Client: My target is a RelE/ParE family toxin from a type II toxin-antitoxin system of an Anaerolineae bacterium: MAGYKVVLSKRASKGLARLSPAARRTAEQVIETYLTTTPLTPIPGKTKRLRGKLAYLMQYDLSYGDRLWYWVDQAEHKVYIEYIGPHP

My starting antibody Fv, numbered sequentially along each chain, is: VH: QVKLVESGGGVVQPGRSLRLSCEASGFTDGYNLSHWVRQAPGKGLEWVAVINTASTQIYYADSVKGRFTISRDNSKNTVFMQMDSLRAEDTAVYYCHRSDFYDDYYFDYWGQGTLVTVSS VL: DIQMTQSPSTLSASVGDRVTITCRASQSIDDFLAWYQQKAGKAPKLLIYKASTLQSGVPSRFSGSGSETDFTLTISSLQPDDVATYYCQQDKEITDTFGQGTKVEIK

Computed backbone of the complex, before any changes:
Amino acid sequence: MAGYKVVLSKRASKGLARLSPAARRTAEQVIETYLTTTPLTPIPGKTKRLRGKLAYLMQYDLSYGDRLWYWVDQAEHKVYIEYIGPHP
Amino acid sequence: QVKLVESGGGVVQPGRSLRLSCEASGFTDGYNLSHWVRQAPGKGLEWVAVINTASTQIYYADSVKGRFTISRDNSKNTVFMQMDSLRAEDTAVYYCHRSDFYDDYYFDYWGQGTLVTVSS
Amino acid sequence: DIQMTQSPSTLSASVGDRVTITCRASQSIDDFLAWYQQKAGKAPKLLIYKASTLQSGVPSRFSGSGSETDFTLTISSLQPDDVATYYCQQDKEITDTFGQGTKVEIK
Repeated sequence: MAGYKVVLSKRASKGLARLSPAARRTAEQVIETYLTTTPLTPIPGKTKRLRGKLAYLMQYDLSYGDRLWYWVDQAEHKVYIEYIGPHP
Repeated sequence: QVKLVESGGGVVQPGRSLRLSCEASGFTDGYNLSHWVRQAPGKGLEWVAVINTASTQIYYADSVKGRFTISRDNSKNTVFMQMDSLRAEDTAVYYCHRSDFYDDYYFDYWGQGTLVTVSS
Repeated sequence: DIQMTQSPSTLSASVGDRVTITCRASQSIDDFLAWYQQKAGKAPKLLIYKASTLQSGVPSRFSGSGSETDFTLTISSLQPDDVATYYCQQDKEITDTFGQGTKVEIK
């Protein structure tokens, strides 16, 4: 079975580049492993769905207060990453 | 500091087209939902369209579906609305409305509006 | 689509009066409701989000309450600066739906 293609928005790509080295390694691992293989499987304590008008987005909690926002297009086998960065 | 400026309004005959622009300045990078909201003279607010930051979530009010197209160019910090097949009932002030979101943090911005008048 | 119904359409009160505006959603929107103030010739201004959270810089005489389908905006002591039209807006779905508005006037 083919995995998912992960597509970063320009906003998310900038956010990834701004992370600390440790947080960036974590984010890259999440992208390369979790998001490309089983992005629909919740991870307790790590993933949650956002609420309200952002409820189409999932959050993956990265180390050190950073987070990754994404949604899955099952029909196209794509994961769109919309934001990577700190809590405001 | 943070500013949204609409442009492109004017007077046109029914059946013609206009293109609205909303230029953003003073914003820091973030996630946002950008909307067009219109208000006919003496009437209430009517939501028209939304686009997310990546242009992967786009929705329209039923009254404009098939005639209006929202788009954005993030390199120019600009959101557009192409309005085709204009009708008299499209006469309104058109506002650019932008909501910036993080978890429990909520930012809400409006432009000054641009007037579109459709009359025969 | 979620429809928002406001009442009253017009409200006239004296300075110092307590003013209450109601908003009803056609289906549950949890607490995802915003209140906007619009003065003549100006763009709307956010007053309250998440039904009851006051936006920064908004006077404390404004408050919001309610959940699910029934919501209330209250001005505890009406001031001349509060003459405006007020709109509720559902914030549950990515498509924004506004109430038809409530015009507040001073007698």

How does it sit?

Consultant: Every structure and binding effect here is computed, not measured. Heavy-chain CDR-H1 lies against target Arg11, Leu54, Leu57 and Trp69. CDR-H2 meets target Tyr56, Trp71, Tyr80 and Glu82, and CDR-H3 reaches His87 and Pro88. Light-chain aspartates pair with target Arg51 and Lys53. This is our initial baseline.

Client: Heavy-chain Ala54 grazes target Ser9 and Glu82, and light-chain Asp96 salt-bridges target Lys53. Where does Ala54→Leu + Asp96→Pro land relative to the baseline?

Consultant: Far below it in predicted binding, with no reliable pose. Crowding or the missing charge could be responsible.

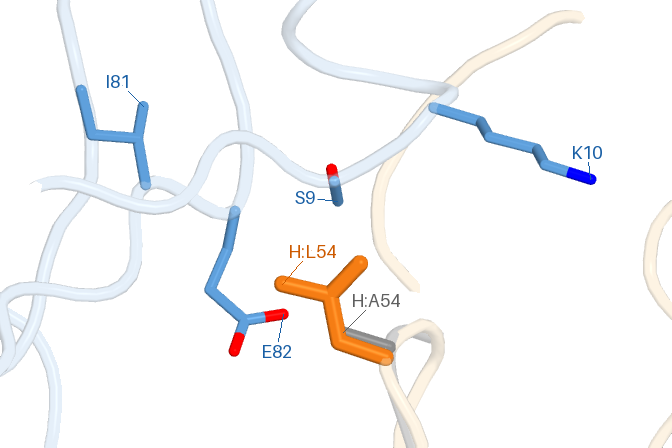
Heavy-chain Ala54→Leu overlaid on the baseline pose near target Ser9 and Glu82, with old side chains gray, new orange and target residues blue. These views use one predicted model apiece and draw its polar contacts as dashes; some don't hold up in repeat predictions, and the text doesn't count them.

Client: Does binding survive heavy-chain Ala54→Ser, at that same lightly touching position?

Consultant: Yes, and it is predicted to improve. Serine hydrogen-bonds to target Glu82, while heavy-chain Asn52 gives up that partner. A small donor seems to suit this carboxylate. This becomes the baseline.

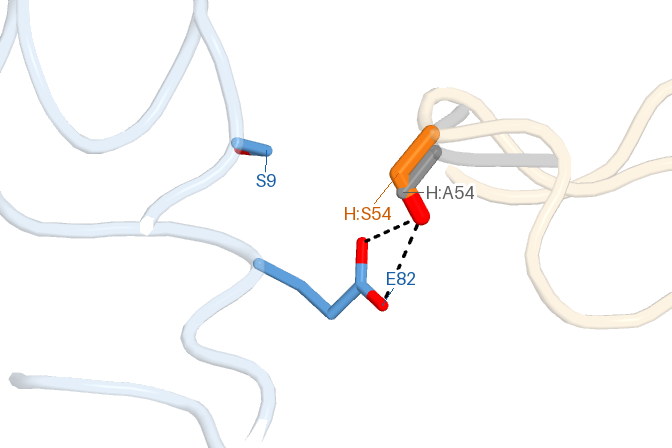
Heavy-chain Ala54→Ser with target Ser9 and Glu82.

Client: Heavy-chain Tyr102 rests against target Leu50, Trp69, His87 and Pro88 and hydrogen-bonds to Gln59 and Arg67. Is Tyr102→Glu deleterious?

Consultant: Yes, the prediction is weaker binding. Glutamate salt-bridges target Lys48 and Arg67 but loses Pro88 and Gln59. The charge pairs apparently cannot replace the ring's fit.

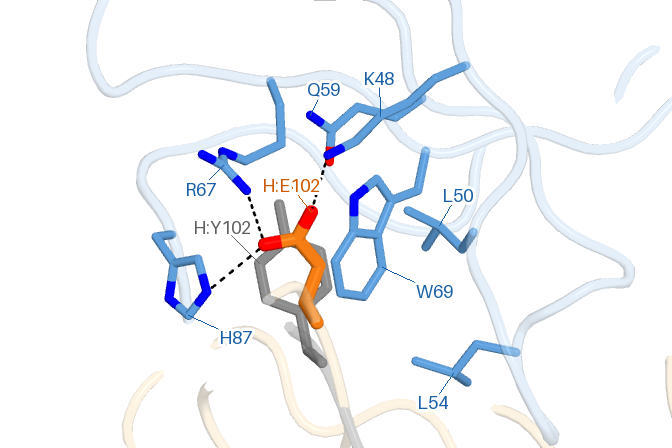
Heavy-chain Tyr102→Glu with target Lys48, Arg67, Trp69 and His87.

Client: Heavy-chain Thr53 brushes target Arg11, and heavy-chain Ser54 bonds to target Glu82. Thr53→Ser + Ser54→Lys would impair recognition: true?

Consultant: True, severely so in the prediction, and no dependable pose emerges. Lysine may be too long despite its complementary charge, though neither substitution is isolated.

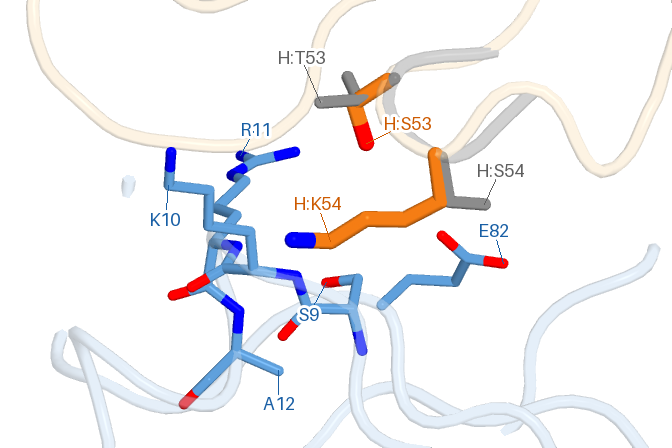
Heavy-chain Thr53→Ser + Ser54→Lys overlaid on the baseline pose near target Arg11 and Glu82.

Client: Heavy-chain Ser99 hydrogen-bonds to target Lys53, and heavy-chain Phe101 skims target Lys53 and Leu54. Assume Ser99→Gly + Phe101→Tyr. Is binding predicted to drop?

Consultant: Yes, sharply. Tyrosine packs against both target residues, but glycine makes no lasting contact and CDR-H1 contacts shift. Glycine might loosen CDR-H3, or the added hydroxyl might fit poorly.

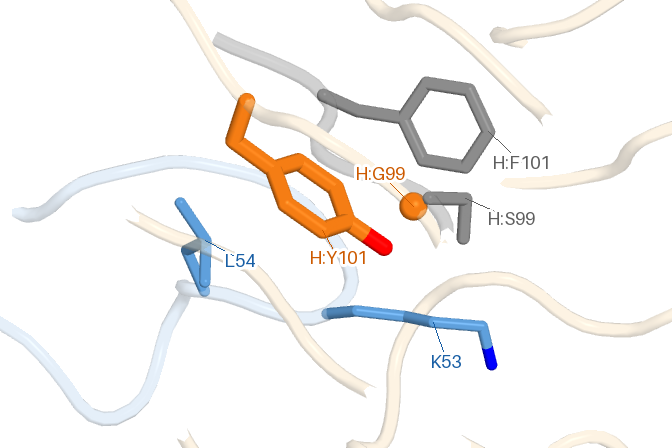
Heavy-chain Ser99→Gly + Phe101→Tyr with target Lys53 and Leu54.

Client: Heavy-chain Tyr105 just reaches target His87. Does Phe101→Leu + Tyr105→Glu, both heavy-chain, make the binder less effective?

Consultant: Yes, less effective as modelled. Leucine only grazes target Leu54, and glutamate finds no stable partner. Removing two rings may leave CDR-H3 less well supported.

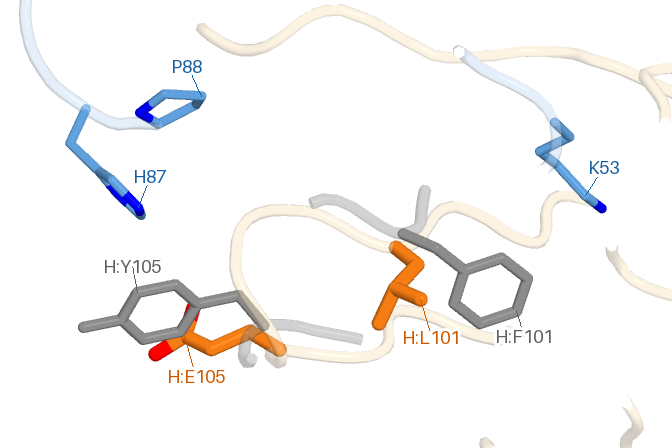
Heavy-chain Phe101→Leu + Tyr105→Glu with target Lys53 and His87.

Client: Where does heavy-chain Ser54→Leu + Ser99→Glu land, replacing the serines bonded to target Glu82 and Lys53?

Consultant: Far below the baseline, by prediction. Glutamate salt-bridges target Lys53, while leucine presses on Ser9 and Glu82 without a hydrogen bond. Covering a carboxylate with hydrocarbon may cost more than the bridge returns.

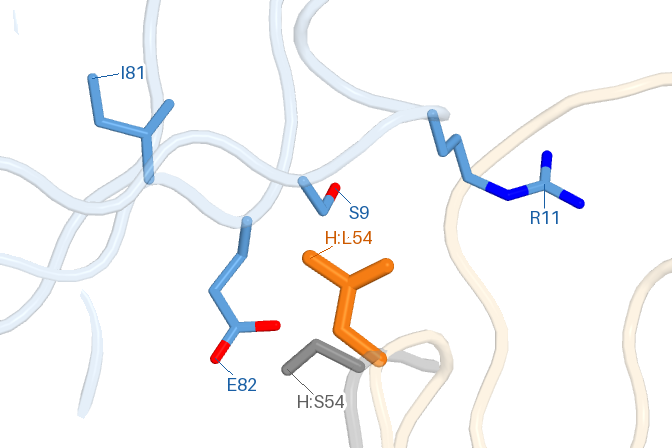
Heavy-chain Ser54→Leu with target Ser9 and Glu82.

Client: Heavy-chain Asp103 salt-bridges target Lys48, and light-chain Phe32 lies against target Arg51 and Gly52. Does binding survive Asp103→Gly + Phe32→Ile intact?

Consultant: No, it is expected to weaken greatly, and the pose becomes uncertain. A charge pair and a flat packing surface disappear together, so either could matter.

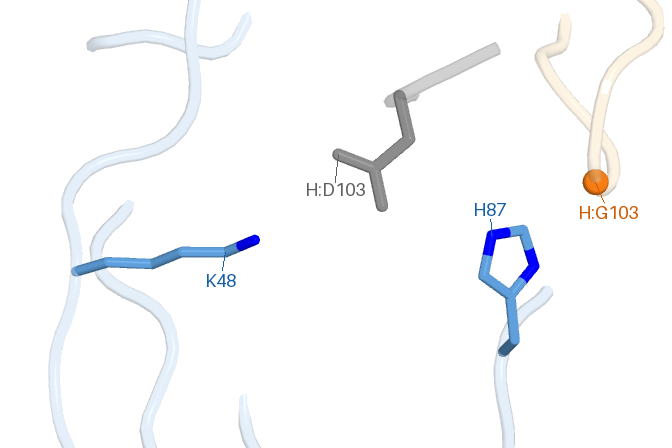
Heavy-chain Asp103→Gly overlaid on the baseline pose near target Lys48 and His87.

Client: In this baseline, heavy-chain Tyr31 makes a backbone hydrogen bond to target Arg11, which heavy-chain Thr53 brushes. Is Tyr31→Phe + Thr53→Asp deleterious?

Consultant: No, it is predicted to be highly advantageous. Phenylalanine nestles against target Arg11, Leu54, Leu57 and Trp69, and aspartate salt-bridges Arg11. A nonpolar ring plausibly suits that largely hydrophobic patch, and an acid the arginine, but their shares are unresolved. Both enter the baseline.

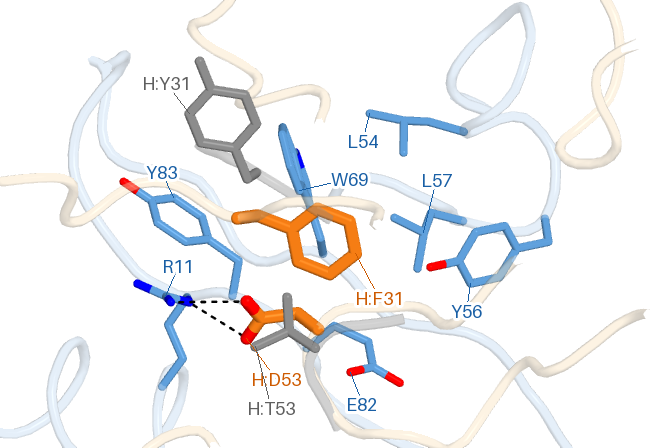
Heavy-chain Tyr31→Phe + Thr53→Asp with target Arg11, Leu54, Leu57 and Trp69.

Client: Heavy-chain Phe101 now packs against target Lys53 and Leu54, and light-chain Phe32 against target Arg51 and Gly52. Phe101→Tyr + Phe32→Trp would impair recognition: true?

Consultant: True, according to the prediction. Tryptophan keeps the same partners, but tyrosine only skims target Arg51 and Leu54, and two CDR-H1 backbone bonds to target Arg11 vanish. The larger side chains may nudge the binder out of place.

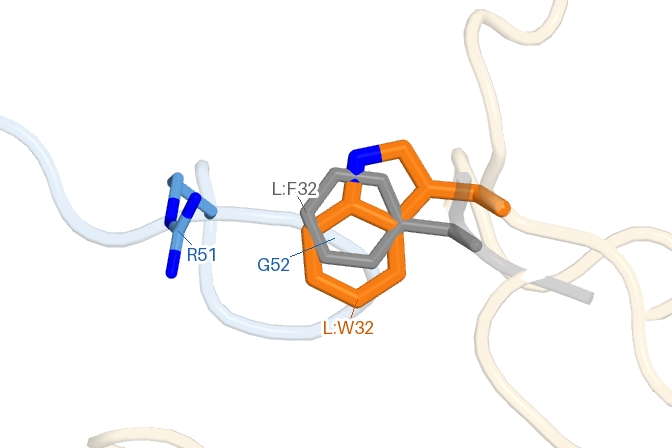
Light-chain Phe32→Trp with target Arg51 and Gly52.

Client: Heavy-chain Phe31 occupies the target's Leu57 and Trp69 patch, and heavy-chain Tyr102 rests on target Pro88. Assuming Phe31→Arg + Tyr102→Arg, is binding predicted to drop?

Consultant: Yes, steeply. The pose changes: heavy-chain Arg31 meets target Ser20 and Pro21, and heavy-chain Arg102 bonds to the backbone of target Arg18. The original site, hydrophobic with basic edges, probably disfavors these cations.

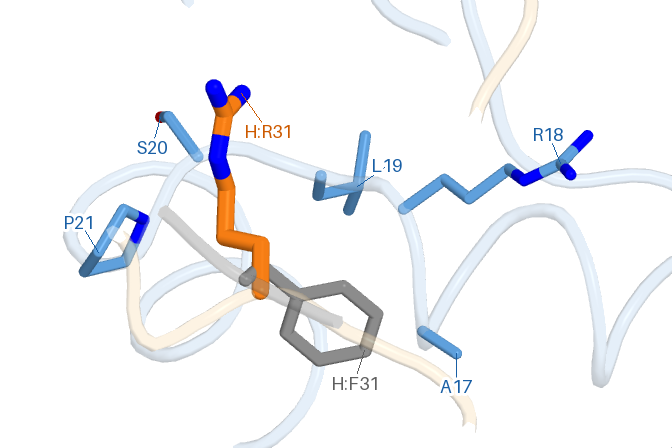
Heavy-chain Phe31→Arg near target Ser20 and Pro21, with the old binder overlaid on the new pose.

Client: Heavy-chain Asn52 hydrogen-bonds to target Tyr56, and light-chain Asp96 now scarcely reaches target Lys53. Does Asn52→Phe + Asp96→Glu make the binder less effective?

Consultant: Yes, far less in the prediction, with no convincing pose. The ring may crowd target Tyr56, although the longer acid could contribute.

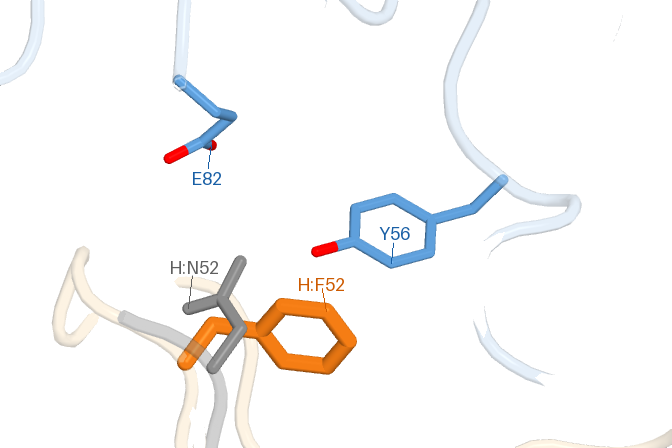
Heavy-chain Asn52→Phe overlaid on the baseline pose near target Tyr56 and Glu82.

Client: Where does heavy-chain Ser54→Asn land, changing the donor to target Glu82?

Consultant: Far below the baseline in computed binding. The hydrogen bond persists, but heavy-chain Leu33, Asp53 and Thr56 lose packing against target Leu54, Arg11 and Tyr80, respectively. This suggests limited room, consistent with the leucine and lysine variants here.

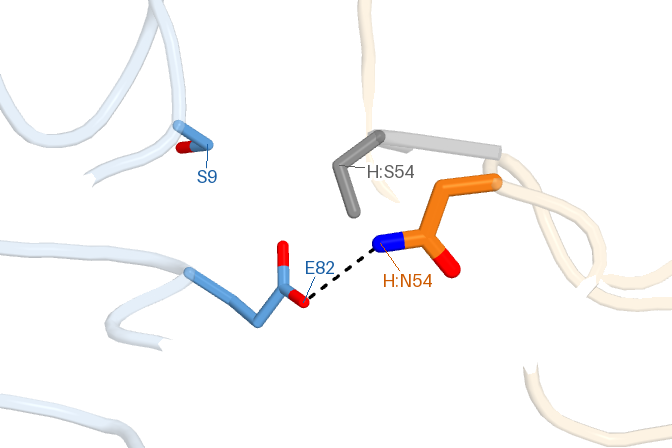
Heavy-chain Ser54→Asn with target Ser9 and Glu82.

Client: Heavy-chain Asn52 and Ser99 hydrogen-bond to target Tyr56 and Lys53, respectively. Does binding survive Asn52→Ser + Ser99→Val?

Consultant: Yes, and the prediction improves. Serine only brushes target Tyr56, and valine has no persistent target contact, so the contacts do not explain the gain. Both carry into the baseline.

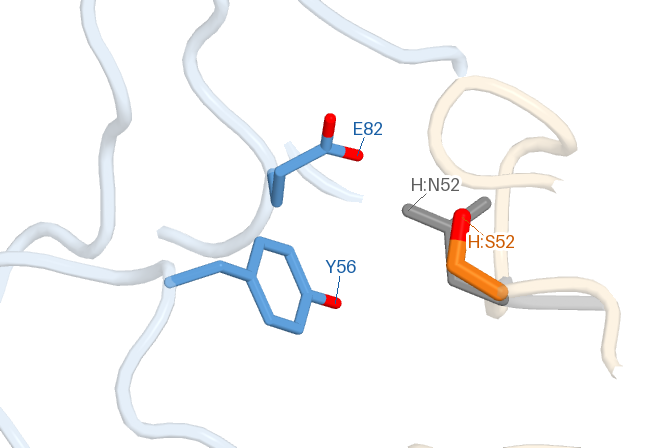
Heavy-chain Asn52→Ser with target Tyr56 and Glu82.

Client: Heavy-chain Asp53 salt-bridges target Arg11, and light-chain Lys92 grazes target Gly52 and Lys53. Is Asp53→Leu + Lys92→Asp deleterious?

Consultant: Yes, strongly so as modelled. The new light-chain aspartate remains marginal. Leucine touches target Arg11 without pairing its charge, and heavy-chain Asp29 loses its bridge there too. Leaving that arginine uncompensated is a likely cost.

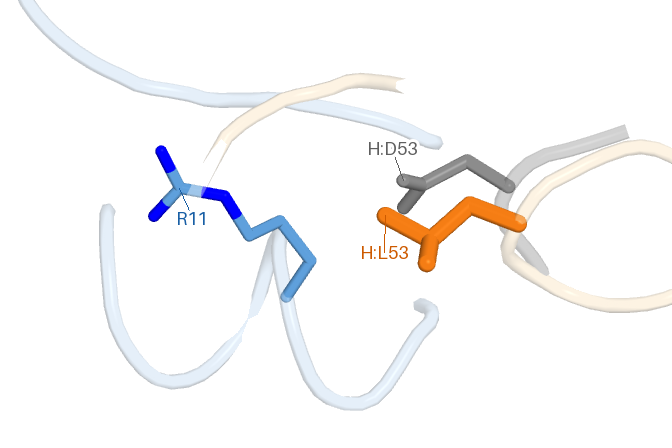
Heavy-chain Asp53→Leu with target Arg11.

Client: Heavy-chain Phe31 packs against target Arg11, Leu57, Trp69 and Glu82, and heavy-chain Asp103 hydrogen-bonds to target His87. Phe31→His + Asp103→Arg would impair recognition: true?

Consultant: True, and the predicted loss is large. Histidine bonds to target Tyr56 but packs only against Trp69, while arginine touches target His87 without the bond. Reduced packing and reversed charge may both hurt.

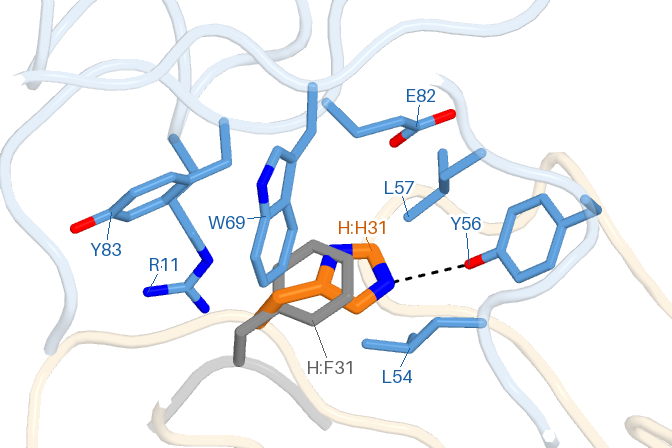
Heavy-chain Phe31→His with target Tyr56, Leu57 and Trp69.

Client: Assume heavy-chain Phe31→Gln alone, at that same patch. Is binding predicted to drop?

Consultant: Yes, greatly. Glutamine touches target Trp69 and bonds to the Glu82 backbone, but loses Leu57 and Arg11. A polar bond seems a poor substitute for the ring's broad packing.

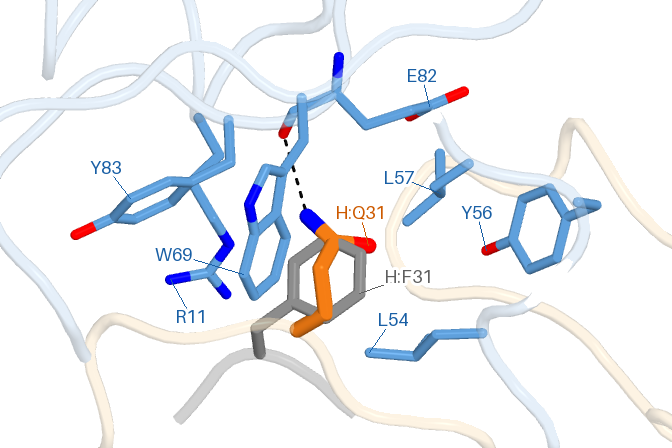
Heavy-chain Phe31→Gln with target Arg11, Leu57, Trp69 and Glu82.

Client: Which design is best overall?

Consultant: The one with heavy-chain Tyr31→Phe + Asn52→Ser + Thr53→Asp + Ala54→Ser + Ser99→Val, which has a confident modelled interface and far better predicted binding than the start: VH: QVKLVESGGGVVQPGRSLRLSCEASGFTDGFNLSHWVRQAPGKGLEWVAVISDSSTQIYYADSVKGRFTISRDNSKNTVFMQMDSLRAEDTAVYYCHRVDFYDDYYFDYWGQGTLVTVSS VL: DIQMTQSPSTLSASVGDRVTITCRASQSIDDFLAWYQQKAGKAPKLLIYKASTLQSGVPSRFSGSGSETDFTLTISSLQPDDVATYYCQQDKEITDTFGQGTKVEIK

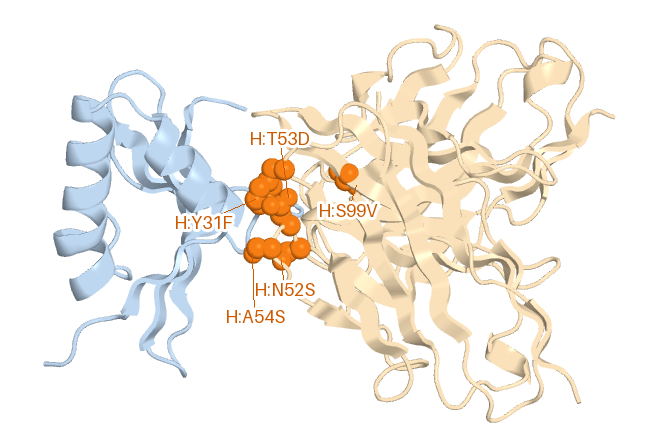
The final complex, target pale blue and binder pale orange, with changed side chains as orange spheres.

Client: What does this target want from a binder?

Consultant: The predictions favor a nonpolar ring at heavy-chain 31 against target Leu57 and Trp69, an acid at heavy-chain 53 for target Arg11, and a small hydroxyl at heavy-chain 54 for target Glu82. Heavy-chain Ser52 and Val99 are supported only as a pair.

They favor retaining heavy-chain Tyr102 by target Pro88 and, on evidence from paired substitutions, heavy-chain Phe101, heavy-chain Asp103 and light-chain Phe32. Light-chain aspartates complement target Arg51 and Lys53 in the final model.

They disfavor anything larger than serine at heavy-chain 54, polar or charged replacements for the ring at heavy-chain 31, and trading established packing for an extra salt bridge.